The target is a YcfA family protein from the Microgenomates group.

Target sequence: MGKLSNIRTANAVKAFEEAGFVKISQVGSHIKMRRTTQESKVQTIIIPNHKTLKEGTLRNGILRPIFMTTKEFIDLLER

Starting antibody Fv, numbered sequentially along each chain: VH: QVQLQQPGSELVRPGASVKLSCKASGYTFKNRRIHWVKQRPGQGLEWIGNIVAIVRQTNYNEKFKRKATLTVDTSSNTAYMELSSLTSEDSAVYFCTVKKYAYWGQGTSVTVSS VL: DVVMTQTPLSLPVSLGDQASISCRSSQSPVDSDGKDDRHWYLQKPGQSPKLLIYKLSNLNSGVPDRFSGSGSGTDFTLKISRVEAEDLGVYFCSQHLGYPMTFGGGTKLEIK

The two are predicted to dock like this:
């Protein structure tokens, strides 16, 4: 069972807020969050608005596209 | 181990500016919010604002928006706060803190002398 | 802004006494997922604040189990079952629901 299993969506949202993402919209089944890096690159993530996130969605759909490692994300989940 | 190093004291003149440093180690600097907090004797703790190195945007308490400017230098893992137009009301200890206030620097005592 | 009202301002004790410190937030401290964002700190003279209790009742690492936190609604309490000399100092409550983050005015725990 991987370190990214059974992650509660609310905790993931707070972790991304810690990393500088801001909620842009929360409509229907998805939460859209965005940040602009110091190099002016806009990163947008789409988070399914379920109670928990599937590991594949989190790893491949969210973390990989923003070049965030599992270790970096787990560190953000710590208080 | 998370460590936040701050200089112990700064003596400055009224009307001048001062740039306070907070050198971080023991965590992924670019991804975490570093917060600044002011403490005057008998006044308790006031949140000034925060900054995350990977984004260009800061968050400020409205009370400090015209007083403080937060920056970072990712190459040295150092956060900075510049305080401008100093008055006696700016004499205080200024802390940096990370991981939702779990880790604090030792604080820099700023004295604005007339 | 969320106002944190802390009582008492001063709490004189003898070593070995129980101590109780109260804090009230002006708005609900629980976010939309039910998580509590209220915390307690101890600051000793000349030192930075030290996190004691996070999210109402969770002891931070290294904090003795004579410390406890509890709450109901907007009111919450820090208790020390048997005060030791190392517990003396100023206690602050806080909330982190949104910006600005705010702190209570402090309670000085001191020897009678």
């Amino acid at each position: 069972m991987g370190k990214l299993s059974n992650i509660r969506t609310a905790n993931a949202v707070k972790a991304f807020e810690e990393a500088g993402f801001v909620k842009i919209s929360q409509v229907g089944s998805h939460i859209k969050m965005r940040r602009t890096t110091q190099e002016s690159k806009v990163q947008t993530i789409i988070i399914p608005n379920h109670k928990t996130l599937k590991e594949g969605t989190l790893r491949n759909g969210i973390l990989r596209p923003i070049f965030m490692t599992t270790k970096e994300f787990i560190d953000l989940l710590e208080r | 181990q998370v460590q936040l190093q701050q200089p112990g004291s700064e003596l400055v003149r009224p009307g001048a500016s001062v740039k306070l440093s907070c050198k971080a180690s023991g965590y992924t600097f670019k991804n975490r919010r570093i917060h600044w907090v002011k403490q005057r004797p008998g006044q308790g703790l006031e949140w000034i604002g925060n900054i995350v190195a990977i984004v260009r945007q800061t968050n400020y308490n409205e009370k400090f928006k015209r007083k403080a400017t937060l920056t970072v230098d990712t190459s040295s893992n150092t956060a900075y706060m510049e305080l401008s137009s100093l008055t006696s009301e700016d004499s205080a200890v200024y802390f940096c803190t990370v991981k939702k206030y779990a880790y604090w620097g030792q604080g820099t005592s700023v004295t604005v002398s007339s | 802004d969320v106002v944190m009202t802390q009582t008492p301002l001063s709490l004189p004790v003898s070593l070995g006494d129980q101590a109780s410190i109260s804090c009230r937030s002006s708005q609900s401290p629980v976010d939309s997922d039910g998580k509590d964002d209220r915390h307690w700190y101890l600051q000793k003279p000349g030192q930075s604040p030290k996190l004691l209790i996070y999210k109402l009742s969770n002891l931070n690492s290294g904090v003795p189990d004579r410390f406890s936190g509890s709450g109901s609604g907007t009111d919450f309490t820090l208790k020390i079952s048997r005060v030791e000399a190392e517990d003396l100092g100023v206690y602050f409550c806080s909330q982190h629901l949104g910006y600005p983050m705010t702190f209570g005015g402090g309670t000085k725990l001191e020897i009678k």

All structures and effects described here are computed predictions, unverified by measurement.

## Variant 1

Heavy R56G edits a CDR-H2 arginine that lies against target T37 and Q38 and hydrogen-bonds to S40 and the T36 backbone. With this edit, the modelled association seems to improve. Glycine only grazes Q38, but heavy N31 gains contacts with target A19 and R35. Removing the long side chain may let the loops settle better. This becomes the parent sequence.

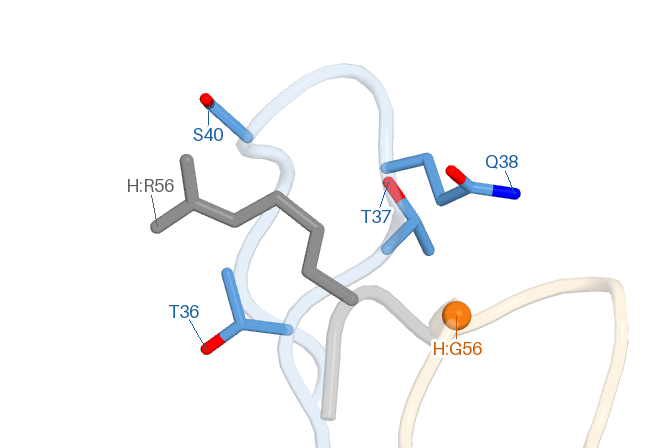
Heavy R56G beside target T36, T37, Q38 and S40, with the old side chain gray, the new orange and the target blue. The close-ups each come from a single predicted structure, whose polar contacts are dashed; the text follows the consensus of the predictions, so the two can differ.

## Variant 2

Heavy I54Y and K100E accompany light D33M and K55Q. Heavy I54 rests on target R35 and T37 and pairs backbones with Q38, while heavy K100 holds R79; both light residues are peripheral. The variant is predicted to bind less tightly than the parent sequence. Tyrosine loses the backbone pairing and glutamate approaches the like charge of target E18; either could be responsible.

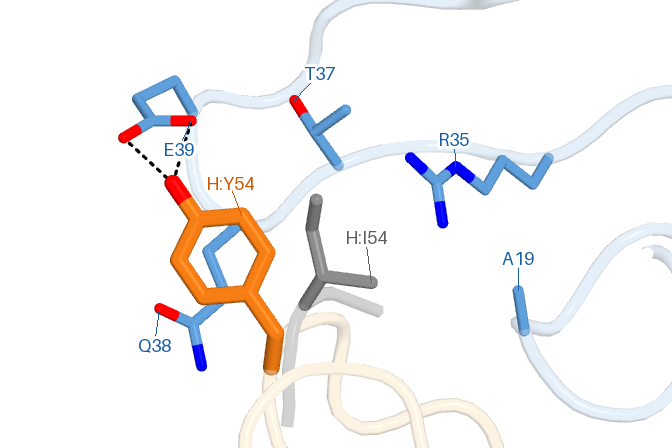
Heavy I54Y near target R35, T37, Q38 and E39.

## Variant 3

Heavy T28S, N31F, R32A and A53S come together. Beforehand, T28 touches target E72, N31 hydrogen-bonds to R35, R32 forms salt bridges with E18 and D75, and A53 bonds to Q38 through its backbone. The combination reads as a predicted loss for binding. Serine preserves the Q38 bond, but phenylalanine cannot hydrogen-bond and alanine loses lasting contact, so the cost plausibly lies in these polar interactions.

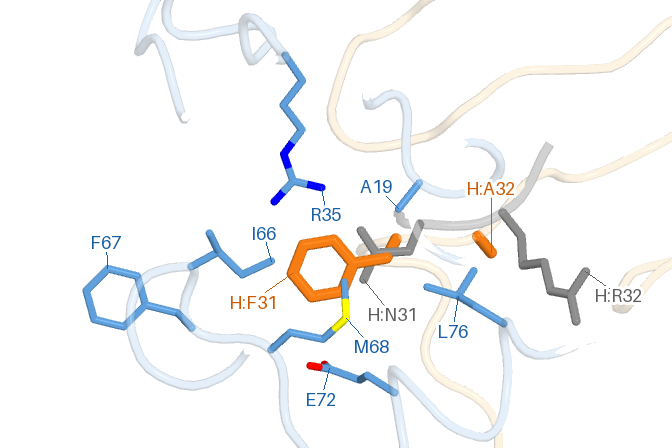
Heavy N31F and R32A near target R35, M68, E72 and L76.

## Variant 4

Heavy A53G and V55M alter the residues contacting target Q38 and R35, respectively. Following these edits, the target is expected to be bound far worse. Both contacts survive and methionine also reaches target G20, so they do not explain the drop. Added bulk or a looser loop may contribute.

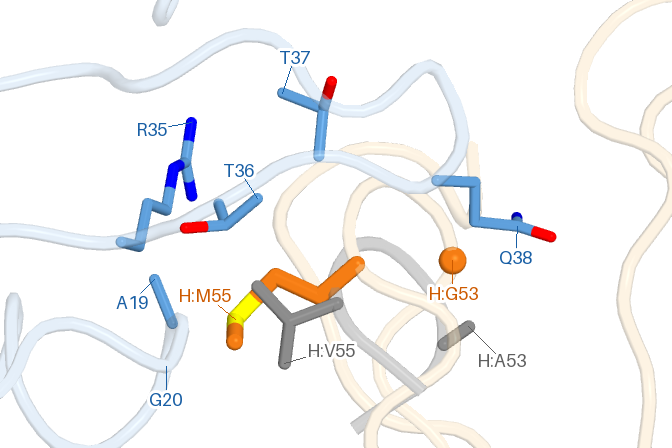
Heavy V55M and A53G near target G20, R35 and Q38.

## Variant 5

Heavy G56R and light K55R replace residues that only brush target Q38 and R79, respectively. The pair is predicted to reduce affinity. The restored heavy arginine hydrogen-bonds to Q38, yet heavy N31 loses target A19. This agrees with variant 1 in favoring glycine, although the light edit may contribute.

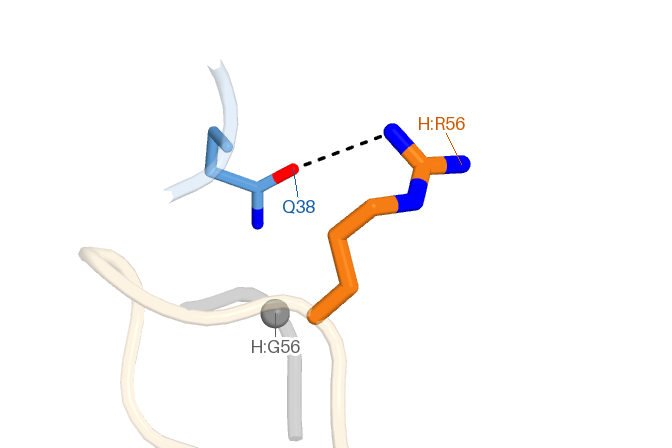
Heavy G56R beside target Q38.

## Variant 6

Heavy R33L removes an arginine hydrogen-bonded to target E17 and E18, while light H96R replaces a CDR-L3 residue without lasting contact. With these edits, the computed association seems to improve. Leucine lies against E18, light R96 grazes target R79, and heavy N31 picks up target M68 and E72. That repositioning may explain the gain, but neither edit is isolated. Both enter the parent sequence.

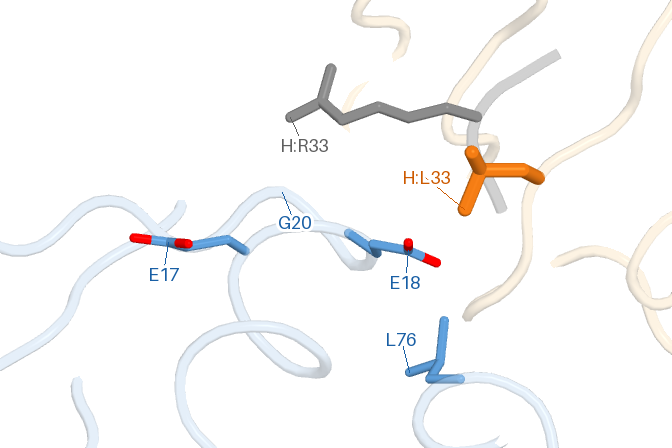
Heavy R33L near target E17, E18 and G20.

## Variant 7

Heavy I54E and K100E replace the isoleucine on target R35 and T37 and the lysine against E78 and R79. This variant is predicted to bind far less tightly than the parent sequence, and no reliable arrangement of the complex emerges. Losing a nonpolar contact and placing an acid near target E78 are both plausible causes.

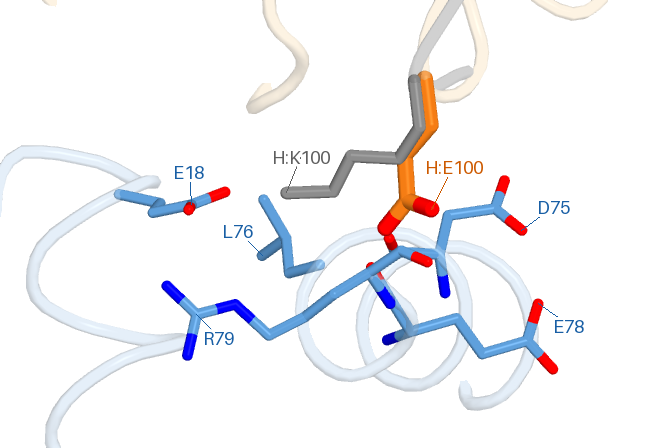
Heavy K100E laid onto the earlier pose, near target E18, D75, E78 and R79.

## Variant 8

Heavy V52E, I54V and V55Y join light R96H. The heavy residues cover target E18 to G20, R35 and T37, whereas light R96 only skims R79. The set amounts to a large predicted loss for binding, and its placement is too uncertain to assign contacts. Charge beside target E18 and altered side-chain sizes may disrupt the CDR-H2 fit.

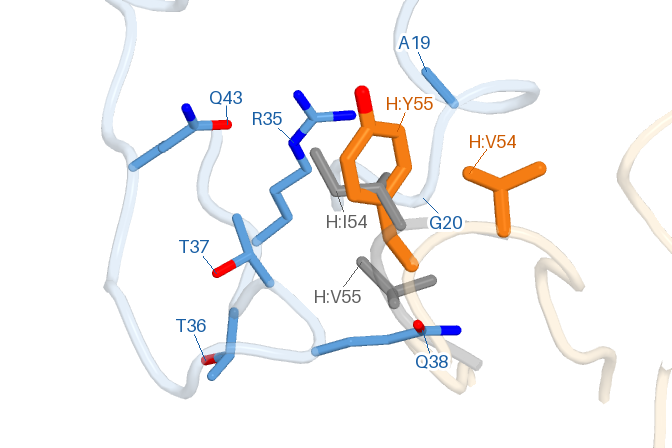
Heavy V55Y and I54V near target G20, R35, T37 and Q38.

## Variant 9

Heavy R32K, L33R and V55T accompany light R38L. Heavy R32 contacts target E72 and D75, L33 touches E18, and V55 meets G20 and R35; light R38 has no stable contact. Following these edits, the target is expected to be bound better. Lysine keeps the D75 salt bridge and bonds to the E72 backbone, arginine forms a salt bridge with E18, and threonine fits against R35 and T36. Light L38 stays off the target. Better charge pairing may help, though credit cannot be divided. All four enter the parent sequence.

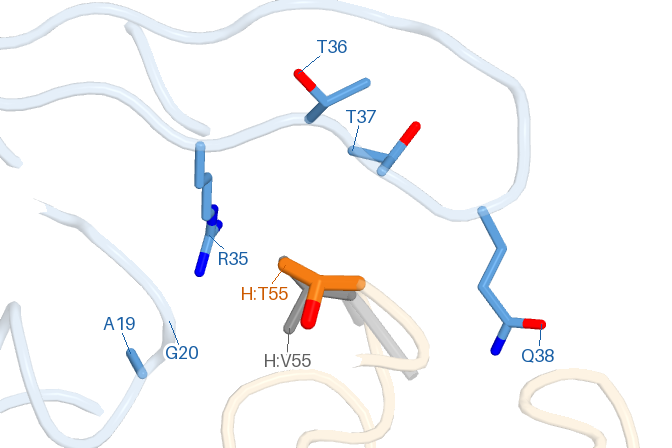
Heavy V55T near target G20, R35 and T36.

## Variant 10

Heavy N31I replaces an asparagine that hydrogen-bonds to target R35 and E72 and touches M68. The edit is predicted to reduce affinity. Isoleucine makes no persistent contact, and heavy K32 loses its salt bridge to target D75. The amide probably helps by linking two oppositely charged target residues.

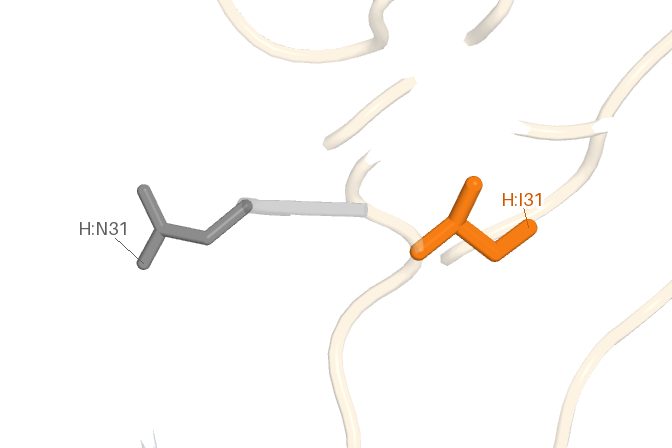
Heavy N31I, with the old binder laid onto the new pose and no target residue close enough to draw.

## Variant 11

Light D33N neutralizes a CDR-L1 aspartate paired with target K14. With this edit, the modelled association seems to hold. Asparagine only grazes K14, suggesting that this salt bridge is dispensable, perhaps because light D31 also pairs with that lysine. The parent sequence is retained.

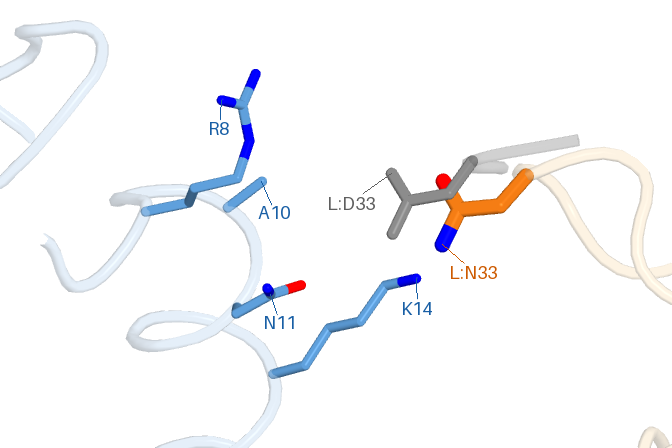
Light D33N near target A10, N11 and K14.

## Variant 12

Heavy K30R changes a lysine in slight contact with target F67. The variant is predicted to bind about as tightly as the parent sequence and is not kept. Arginine gains a salt bridge with target E72, but competition from water may leave little net benefit.

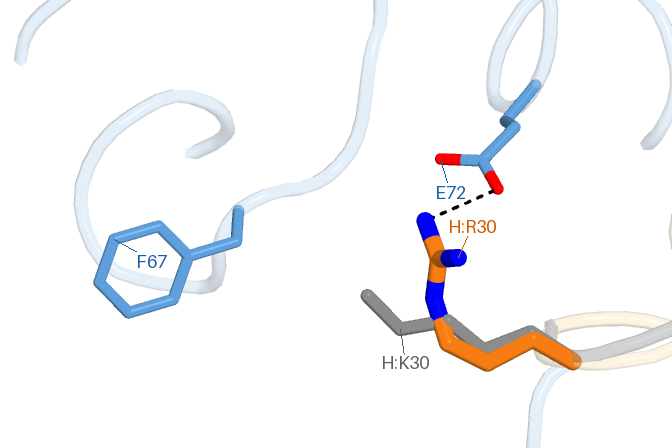
Heavy K30R near target F67 and E72.

## Variant 13

Heavy K99R alters a CDR-H3 lysine that forms a salt bridge with target D75. The edit appears inconsequential for predicted binding and is not adopted. Arginine pairs with target E78 instead, apparently trading one acidic partner for an equivalent one.

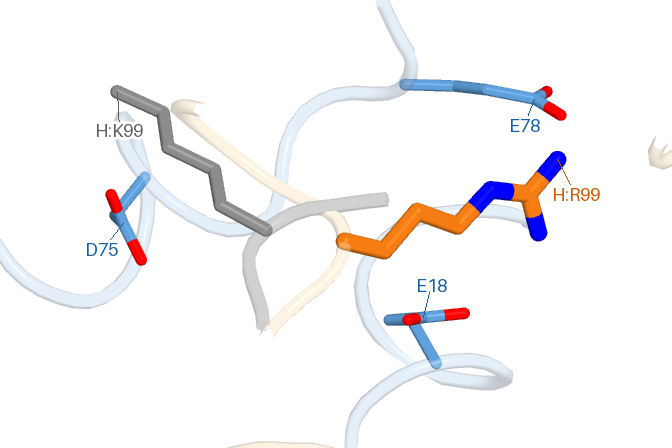
Heavy K99R near target D75 and E78.

## Variant 14

Heavy N31F again replaces the asparagine contacting target R35, M68 and E72. Following this edit, the target is expected to be bound worse than by the parent sequence. The ring touches all three residues but loses the hydrogen bonds. Together with N31I, this suggests that nonpolar contact cannot replace the amide.

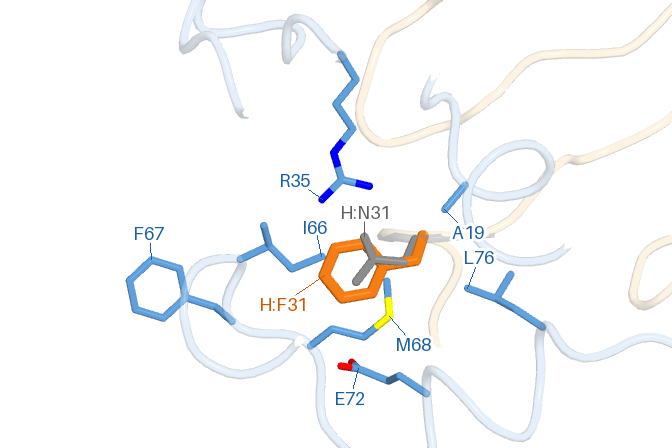
Heavy N31F near target R35, M68 and E72.

## Variant 15

Heavy T55R replaces the threonine resting on target R35 and T36. The edit is predicted to reduce affinity sharply, leaving no dependable pose. Arginine may be repelled by R35, but the methionine and tyrosine variants also fared poorly, albeit with other edits, which makes size a plausible common cause.

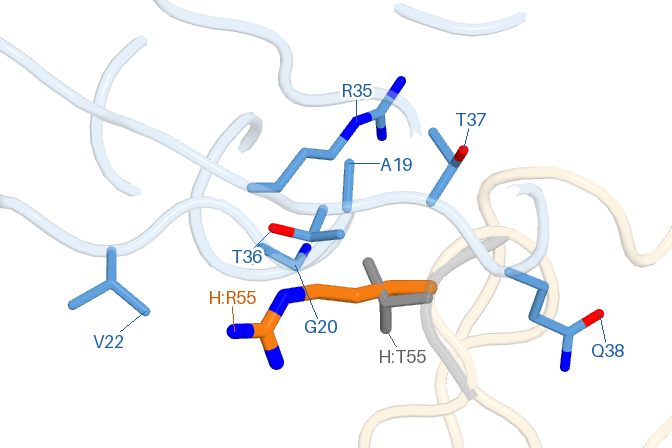
Heavy T55R near target G20, R35 and T36.

## Variant 16

Light Y54E changes a framework tyrosine lying against target R79. With this edit, the computed association seems to hold. Glutamate makes little contact, and the hydrogen bond to R79 passes from light N60 to the light L59 backbone, possibly compensating. Heavy K32 also loses its salt bridge to target D75. The edit is not kept.

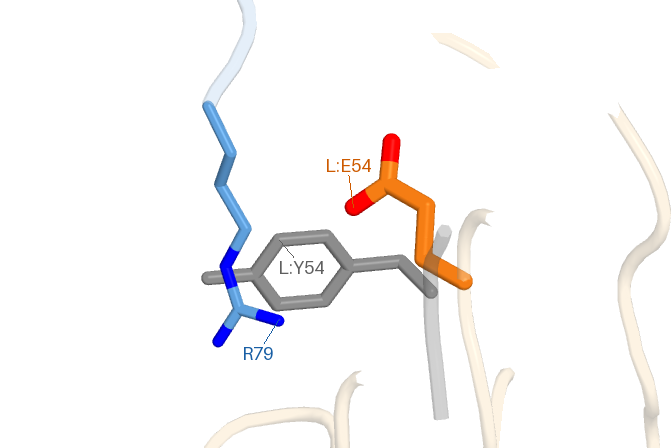
Light Y54E beside target R79.

## Variant 17

Heavy F29M changes a residue without lasting target contact, and light N60D changes one hydrogen-bonded to target R79. The variant is predicted to bind about as tightly as the parent sequence. Methionine stays off the target, while aspartate forms a salt bridge with R79, perhaps offset by the loss of the one between heavy K32 and target D75. Neither edit is kept.

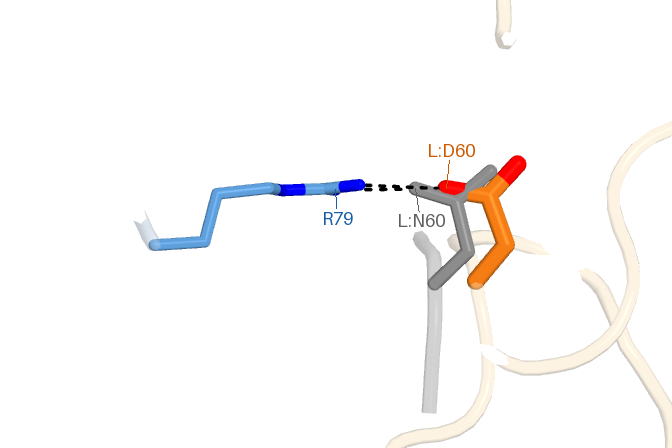
Light N60D beside target R79.

## The resulting design

Variant 9 is the best overall, with a confidently modelled interface and far better predicted binding than the start. It carries heavy R32K, V55T and R56G and light R38L and H96R, with heavy R33 restored.

Final sequence: VH: QVQLQQPGSELVRPGASVKLSCKASGYTFKNKRIHWVKQRPGQGLEWIGNIVAITGQTNYNEKFKRKATLTVDTSSNTAYMELSSLTSEDSAVYFCTVKKYAYWGQGTSVTVSS VL: DVVMTQTPLSLPVSLGDQASISCRSSQSPVDSDGKDDLHWYLQKPGQSPKLLIYKLSNLNSGVPDRFSGSGSGTDFTLKISRVEAEDLGVYFCSQRLGYPMTFGGGTKLEIK

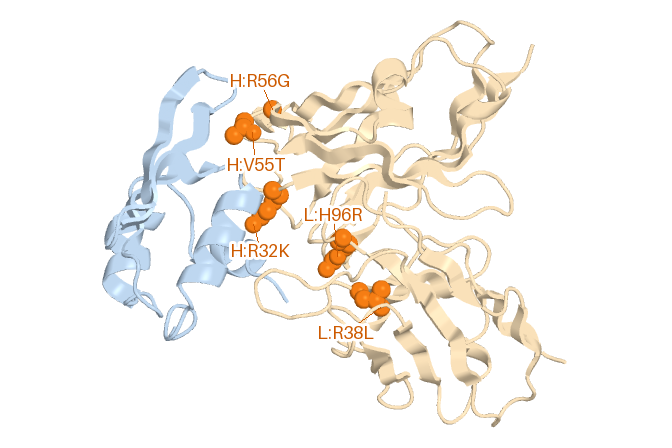
The final complex, with the target pale blue, the binder pale orange and side chains differing from the start as orange spheres.

The predictions favor an interface carried by the heavy chain. Heavy 31 suits asparagine, which links target R35 and E72. Along the target stretch from R35 to Q38, they favor a compact CDR-H2: backbone hydrogen bonds from heavy 53 and 54, valine or threonine at 55, and glycine at 56. Valine at heavy 52 and isoleucine at 54 also appear preferred, although their replacements came only in combinations.

Basic residues at heavy 32, 33, 99 and 100 complement target E18, D75 and E78, though leucine is tolerated at 33 and individual salt bridges can be lost at little predicted cost. Light-chain contacts with target K14 and R79 are more permissive, and added salt bridges bring no clear gain. The predictions disfavor hydrophobic residues at heavy 31, large side chains at 55, arginine at 56 and, less certainly, an acid at 100.